The target is the helicase ATP-binding domain of ATP-dependent RNA helicase DRS1 from Scheffersomyces stipitis.

Target sequence: IPIALLGRDIVAGAVTGSGKTAAYMIPIIERLLYKPSKVASTRVIVLTPTRELAIQVGDVGKKIGQFVNNLNFGLAVGGLNLRQQEQQLKSRPDVVIATPGRLIDHIRNSPSFSIDSLEVLVIDEADRMLDEGFQVELTEILSLIPKNKRQTLLFSATMNTKIQDLIQLSLQRPVRI

Starting minibinder sequence: SSSDRLFTAIRPAIKGAAYFNDKEILEGILPYLEYLMKETKNKEVRKRLKRLYKLAYALYKKQ

Computed backbone of the complex, before any changes:
């Protein structure tokens, strides 16, 4: 059963689109609803290579969550006001969609933001993130979240050597779809 | 009772996608439901998934 109850790390060779975003977001929301937090906490981070994809992912999440109570999304992307994002992240939204550089900025410089409660990490368009030079940032983020403490979903259109290295770094015994 | 707690996010997701007229989201939900119906061994869960599939398909065709 590869749904939220299974908890296995996943590698998928998928092209992004609203339908594919919905396909991974629904199980994540199911997990959040099955075991609700007693206090506000950020339990899910979605990493994307661009601000535009992060906004698109957030839009899909808001649409499918329109009729779900107490589900909050946050953005941590470049090109937007850092202090405004800091205030949003202080509320500890359930899901934060981020670009790697801005997420690291908040981890380092936003005392109210914490990834200690993280349960799910999504790496969306991983090949594009590596092509755009985010390898150092991805490595740093992964070092801060022990892979035995999270479920990791990795999506990549190509499966080159760099992606296989990232899979080894970030996932434990993944199921390949 | 525990079967009532499974897949509680799917119906709201279908409704949300339909509310915003987002046909692409429904196109992602339909194969996801097909996969779940194929993988589940519980007859009551499969029946519930079939009802959700019919709802999603009807709303997709309406778009």
């Amino acid at each position: 059963i590869p749904i939220a109850l299974l908890g296995r790390d996943i590698v998928a060779g998928a092209v992004t689109g609203s339908g594919k975003t919905a396909a991974y977001m629904i199980p994540i929301i199911e997990r959040l609803l099955y075991k609700p937090s007693k206090v506000a906490s950020t339990r899910v981070i979605v990493l994307t290579p661009t601000r535009e994809l992060a906004i698109q992912v957030g839009d899909v999440g808001k649409k499918i969550g329109q009729f779900v109570n107490n589900l909050n999304f946050g953005l941590a992307v470049g090109g937007l006001n850092l202090r405004q994002q800091e205030q949003q992240l202080k509320s500890r939204p359930d899901v934060v969609i981020a670009t790697p550089g801005r997420l690291i900025d908040h981890i380092r410089n936003s005392p109210s933001f914490s990834i200690d409660s993280l349960e799910v990490l999504v790496i969306d368009e991983a090949d594009r993130m590596l092509d755009e030079g985010f390898q150092v940032e991805l490595t740093e983020i992964l070092s801060l979240i022990p892979k035995n403490k999270r479920q990791t979903l990795l999506f990549s259109a190509t499966m080159n050597t760099k992606i296989q290295d990232l899979i080894q770094l970030s996932l434990q015994r993944p199921v390949r779809i | 009772s525990s079967s009532d707690r499974l897949f509680t996010a799917i119906r709201p997701a279908i409704k949300g996608a339909a509310y915003f007229n987002d046909k692409e989201i429904l196109e992602g939900i339909l194969p996801y439901l097909e996969y779940l119906m194929k993988e589940t061994k519980n007859k009551e869960v499969r029946k519930r998934l079939k009802r959700l599939y019919k709802l999603a398909y009807a709303l997709y065709k309406k778009q």

All structures and effects here are computed, not measured, and rest on how a predictive model rates the interface.

Step 1. What do R5Y and L36Y do to the starting design, our first baseline?

Prediction: The pair underperforms in silico and is dropped. Binder R5 only grazes target E30, whereas Y5 packs against target Y34. Binder L36 has no lasting partner, whereas Y36 packs against target P2 and L5 and hydrogen-bonds to the P2 backbone. These added contacts do not explain the decline.

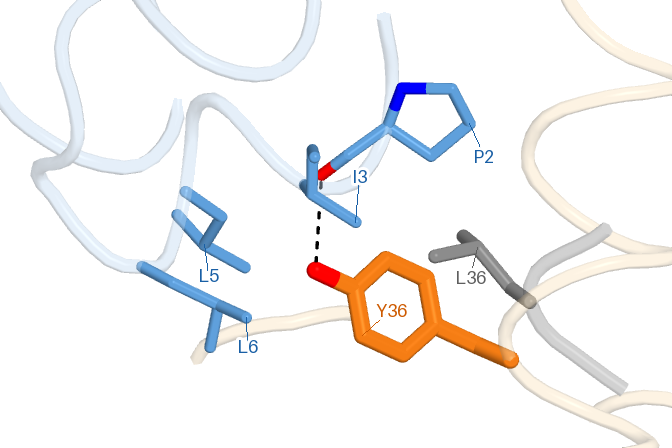
L36Y near target P2, I3, L5 and L6, with the old side chain in gray, the new one in orange and target residues in blue. Each close-up shows one of several predicted models, with close polar atoms joined by dashes; the text counts only contacts that most of the models share.

Step 2. How does the binder respond to G16D, I25Q and G28S?

Prediction: The modelled interface deteriorates sharply, with no reliable placement of the binder, so the baseline stays. I25, in the binder's second helix, normally packs against target V60, K63 and I64, a largely nonpolar patch that may suit glutamine poorly. Both glycines lie close to the target, where added side chains could also crowd it.

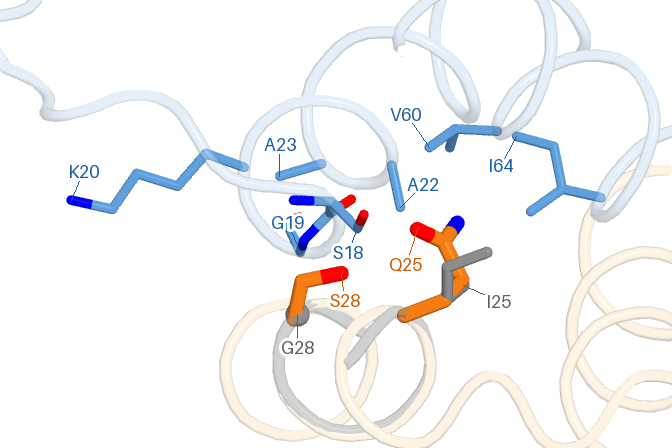
I25Q and G28S laid onto the baseline pose, near target S18, G19, A22, V60 and I64.

Step 3. What follows from L6K with G16Y?

Prediction: Predicted affinity decreases steeply, and the pair is discarded. Binder L6 only brushes target L5 and E30, while G16, in the first helix, skims target K63, Q66 and F67. The variant's pose is uncertain, but a tyrosine ring may need more room than glycine leaves.

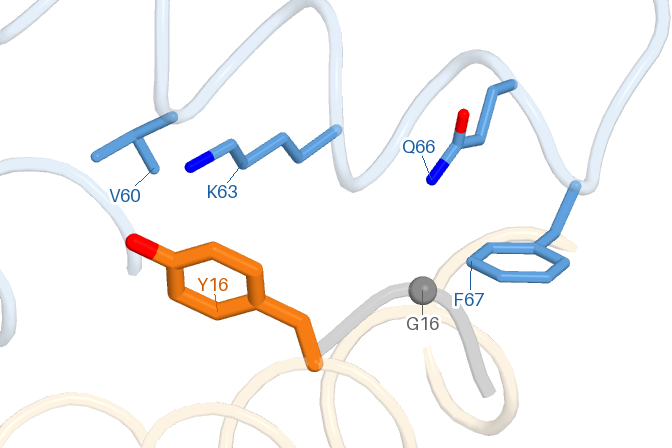
G16Y beside target V60, K63, Q66 and F67.

Step 4. What about F7Y, T8Q and F20M together?

Prediction: This set comes out far behind in the prediction and is not kept. In the baseline, binder F7 and T8 hydrogen-bond through their backbones to target E30, T8 adds another hydrogen bond there, and F20 rests on target K63 and Q66. Both ends of the first helix change at once, and without a dependable pose the cause stays open.

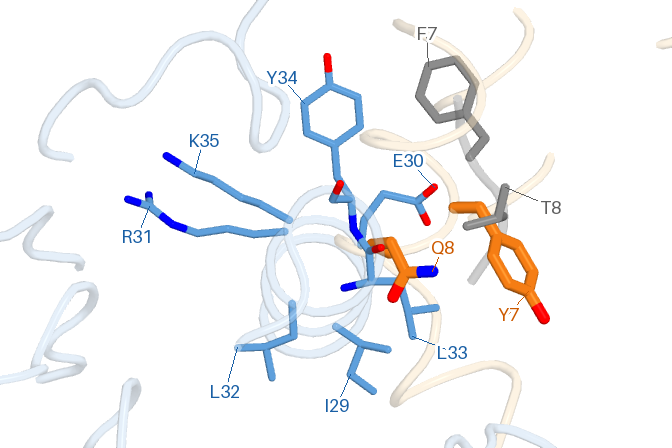
F7Y and T8Q laid onto the baseline pose, near target I29, E30, L33 and Y34.

Step 5. Where do T8E, K15W and D22E take the design?

Prediction: They are expected to hurt badly, yield no trustworthy complex and are set aside. T8E puts a negative charge where threonine hydrogen-bonds to target E30, which could cause repulsion. K15W enlarges a residue lying on target F67. D22E keeps the charge of the binder loop's salt bridge to target K63 but alters its reach.

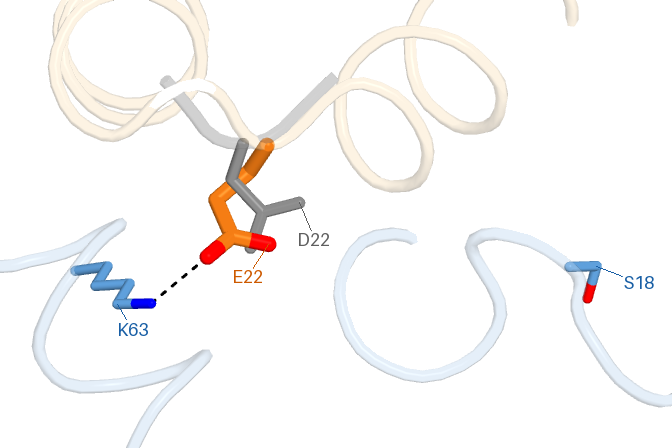
D22E with target S18 and K63.

Step 6. How do F7Y and G16W fare?

Prediction: The variant underperforms heavily in silico, and the baseline holds. The model cannot settle on a binding position. Tryptophan may overfill the space between binder position 16 and target K63, Q66 and F67. However, F7Y, at a residue whose backbone bonds to target E30, also appears in step 4 and could contribute.

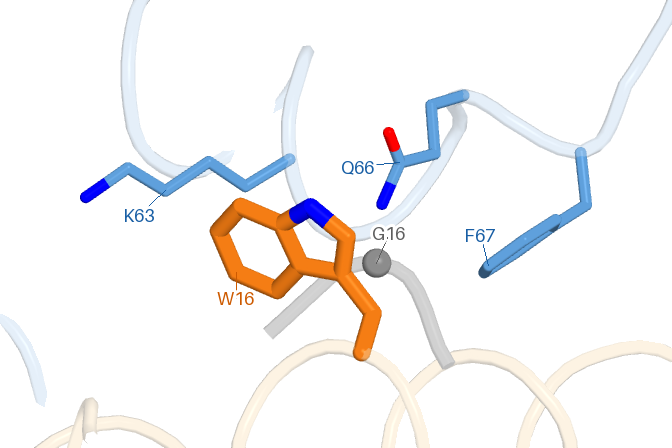
G16W beside target K63, Q66 and F67.

Step 7. What is the effect of F7L, F20W and Y32R?

Prediction: A large decrease in predicted affinity rules out this set, whose docking is unresolved. Binder Y32 normally lies against target I26 and P27, nonpolar residues that probably suit a ring better than a charge. F20W also adds bulk by target K63 and Q66, and F7L removes a ring near target E30.

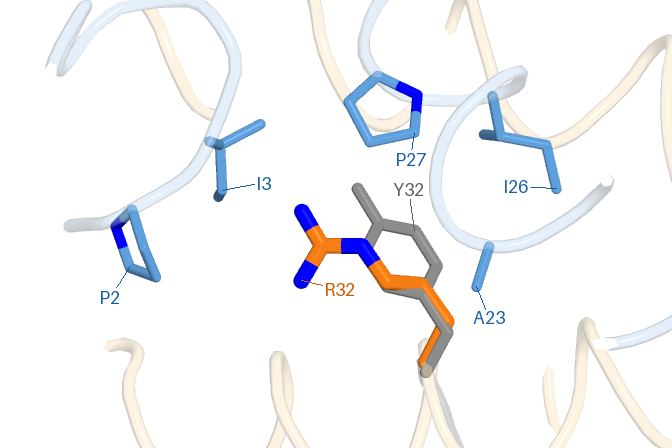
Y32R laid onto the baseline pose, near target P2, A23, I26 and P27.

Step 8. What happens with P12F and P31F?

Prediction: The modelled interface improves, and this becomes the baseline. Binder F12 retains proline's packing against target F67 and V68 and also reaches target L33. Position 31 has no persistent contact before or after. Better hydrophobic coverage could explain the gain, as could removing two prolines from helices. Binder R5 gains a salt bridge to target E30, while F7 and T8 lose their hydrogen bonds to it, so those bonds appear dispensable.

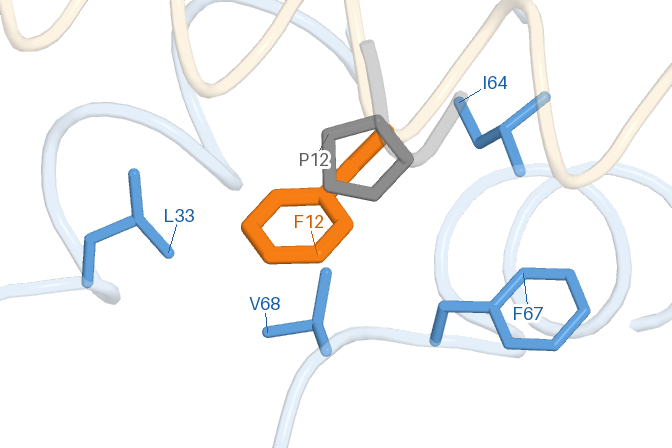
P12F among target L33, I64, F67 and V68.

Step 9. How do A9G, A13P and F20M compare with that baseline?

Prediction: They fall far behind in the prediction and are rejected, with no credible pose. Binder A9 normally nestles against target I29 and E30, and A13 against target I26 and I64. Glycine removes a packing methyl group, and both glycine and proline tend to destabilize helices. F20M, by target K63 and Q66, may add to the loss.

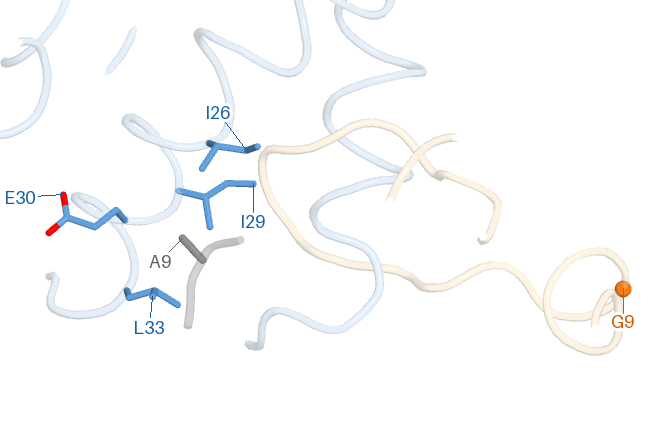
A9G laid onto the baseline pose, near target I26, I29, E30 and L33.

Step 10. What comes of F12L, L26F and L33T?

Prediction: Predicted affinity is about unchanged, so the baseline stays. Binder L12 still packs against target F67 and V68 but no longer reaches target L33. Binder positions 26 and 33 stay out of regular contact. Position 12 therefore seems to accept a nonpolar side chain without an aromatic ring.

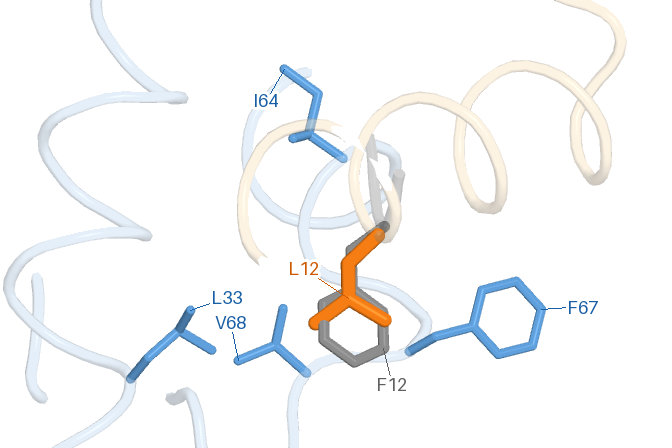
F12L among target L33, I64, F67 and V68.

Step 11. What do A13W, L36V and T40L bring?

Prediction: The modelled interface deteriorates severely and cannot be located with confidence, so none is retained. Binder A13 fits against target I26 and I64, where tryptophan is probably too large. L36V shortens a side chain resting on target P2, and T40L changes a loop residue that scarcely meets target I1.

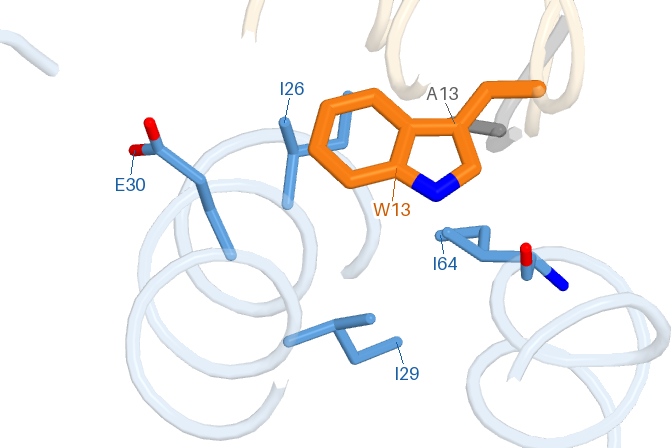
A13W among target I26, I29, E30 and I64.

Step 12. How does the design respond to G16A, I29T and K43P?

Prediction: It outperforms the baseline in silico and replaces it. Binder A16 packs against target K63 and I64, which glycine only skims. Binder T29 packs against target I26, where isoleucine has become marginal, and position 43 stays off the interface. A methyl group at 16 plausibly fills a gap that aspartate, tyrosine and tryptophan fit poorly, though its effect is not isolated. Elsewhere, binder Y19 loses its packing on target Q66 and F67.

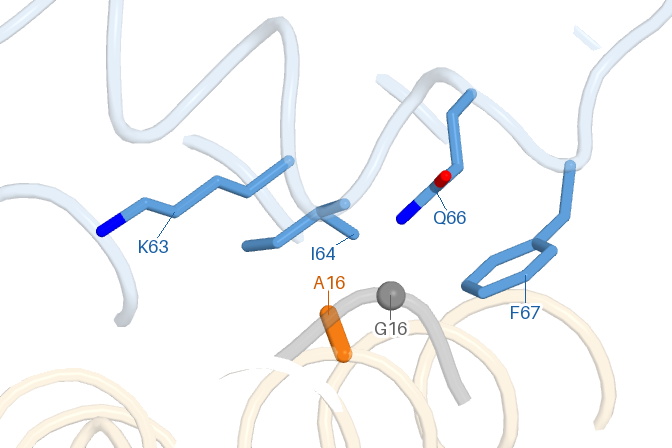
G16A beside target K63, I64, Q66 and F67.

Step 13. What about A13K, K15R and A16Y?

Prediction: The trio is expected to hurt greatly and is abandoned. Both binder alanines pack against target I64, so a long charged chain and a large ring could push the helix away. K15R is a milder substitution next to target F67. No reliable structure emerges to test this reading.

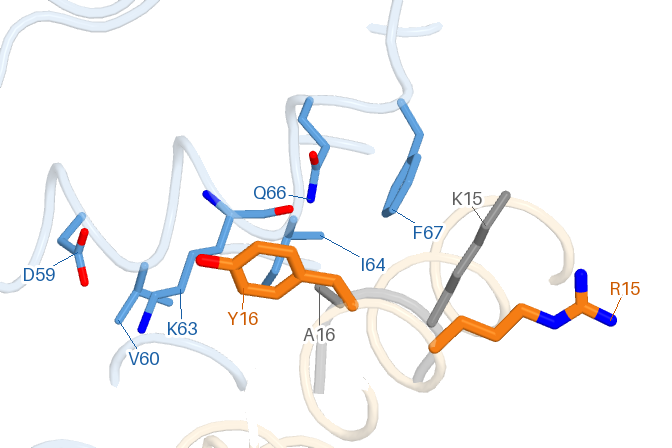
A16Y and K15R laid onto the baseline pose, near target K63, I64, Q66 and F67.

Step 14. What results from K15W, D22A and T29M?

Prediction: Predicted affinity decreases sharply, the pose becomes uncertain, and the baseline stands. D22A removes the charge that pairs with target K63. K15W and T29M add bulk against target F67 and I26, respectively. The missing salt bridge is a plausible cause, but K15W also features in step 5.

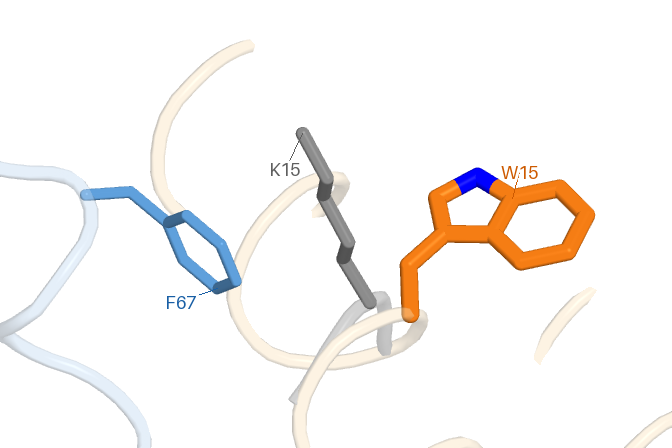
K15W laid onto the baseline pose, beside target F67.

Step 15. How do R5Q, L6Y and E24N perform?

Prediction: They come out roughly level in the prediction and are not adopted. Binder Q5 gives up arginine's hydrogen bond to the target E30 backbone and its packing on target L33 and Y34. Binder Y6 keeps target P2 but loses E30, while N24 adds a hydrogen bond to its existing packing partner, target S18. The backbones of binder T8 and A9 now bond to target E30, so gains may offset losses.

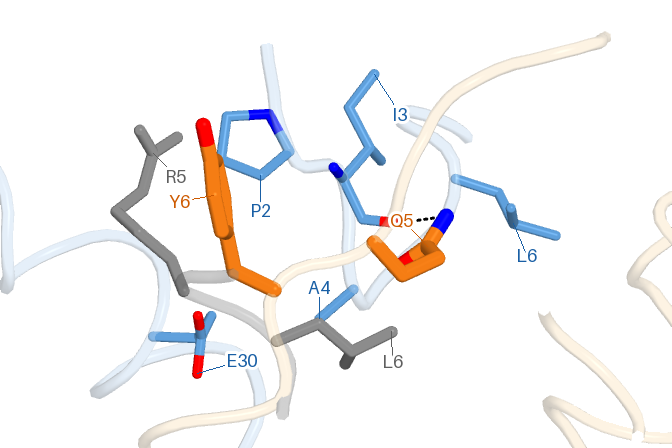
R5Q and L6Y near target P2, I3, L6 and E30, with the old binder laid onto the new pose.

Step 16. What do Y19Q, N21S and L36R do?

Prediction: Predicted affinity increases, making this the baseline. Binder Q19 hydrogen-bonds to target Q66, where tyrosine no longer has a regular contact. Binder R36 trades leucine's packing on target P2 for a salt bridge to target E30, which also gains a hydrogen bond from binder Y32. Loop position 21 remains unengaged. The polar pairings probably help, though their shares cannot be separated.

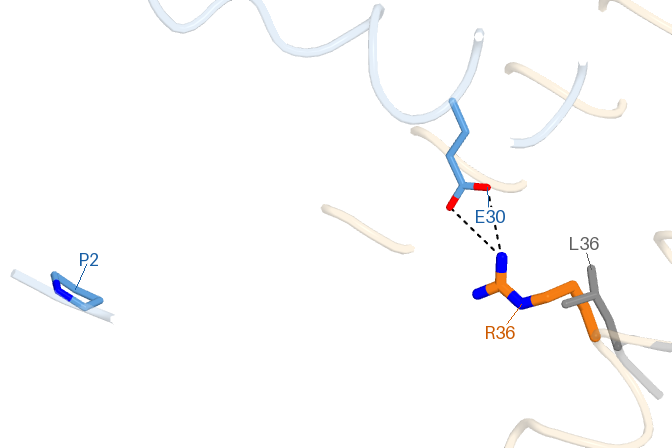
L36R with target P2 and E30.

Step 17. What follows from A9M with R36Y?

Prediction: The pair underperforms by a wide margin in silico and is dropped. Binder M9 extends alanine's packing on target I29 and E30 to target L33 and V68. Binder Y36 exchanges the E30 salt bridge for packing on target I1 and P2 and a hydrogen bond to the I1 backbone. Losing the charge pair may be costly, or methionine may shift the helix, since binder A16 loses target I64.

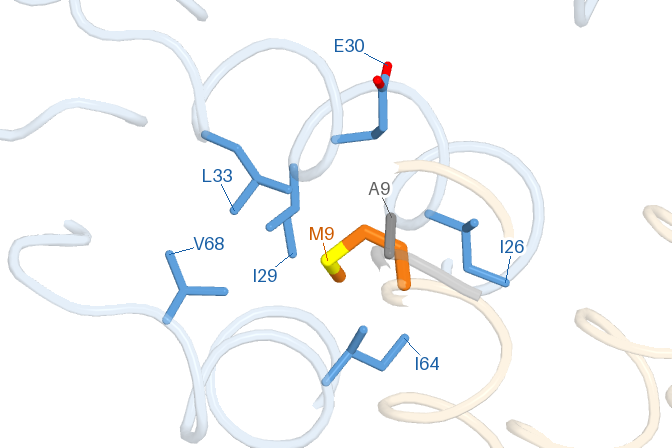
A9M among target I26, I29, E30, L33 and V68.

Step 18. What is the effect of L6Y, T8W and E27Q?

Prediction: The modelled interface deteriorates, so the baseline remains. Binder Y6 loses leucine's packing on target E30, and Q27 loses glutamate's hydrogen bond to target S18. Binder W8 keeps threonine's contact with target L33 and adds a backbone hydrogen bond to target E30. With binder R5 also losing target E30 and L33, the losses apparently outweigh the gains.

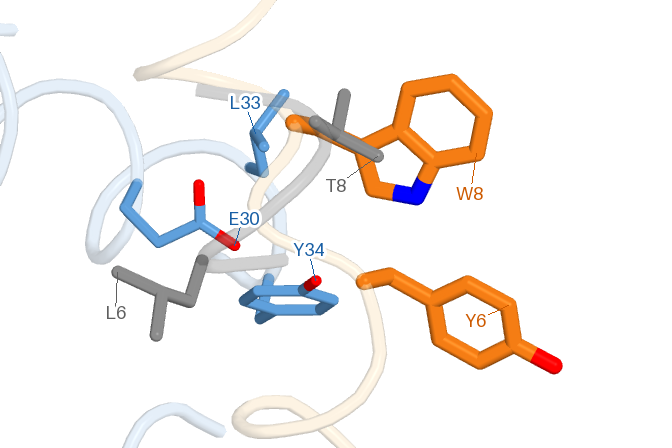
T8W and L6Y near target E30, L33 and Y34.

The best design overall comes from step 16 and carries P12F, G16A, Y19Q, N21S, I29T, P31F, L36R and K43P. It comes out far ahead of the start in the prediction, with a confidently modelled interface.

Final sequence: SSSDRLFTAIRFAIKAAAQFSDKEILEGTLFYLEYRMKETKNPEVRKRLKRLYKLAYALYKKQ

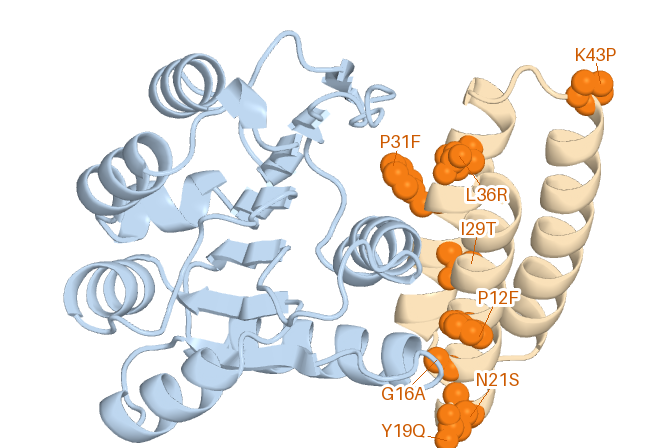
The final complex, with the target in pale blue, the binder in pale orange and side chains that differ from the start as orange spheres.

The predictions favor two binder helices covering the target's nonpolar surface around I26, I29, I64, F67 and V68. Binder positions 9, 13 and 16 suit alanine, and position 12 takes phenylalanine or leucine against target F67 and V68. In the second helix, binder I25 covers target A22, K63 and I64, while T29 and Y32 cover target I26. Binder F31 and Y35 rest on target I177.

Around this core, the predictions favor matched polar partners: binder D22 with target K63, R36 and Y32 with target E30, Q19 with target Q66, and E27 with target S18.

They disfavor variants with bulky residues at binder positions 9, 13 or 16, charges at 13 or 16, tryptophan at 15, tyrosine at 36, or a broken salt bridge. Extra contacts alone do not ensure a predicted gain. Because every step combines substitutions, these preferences remain inferences.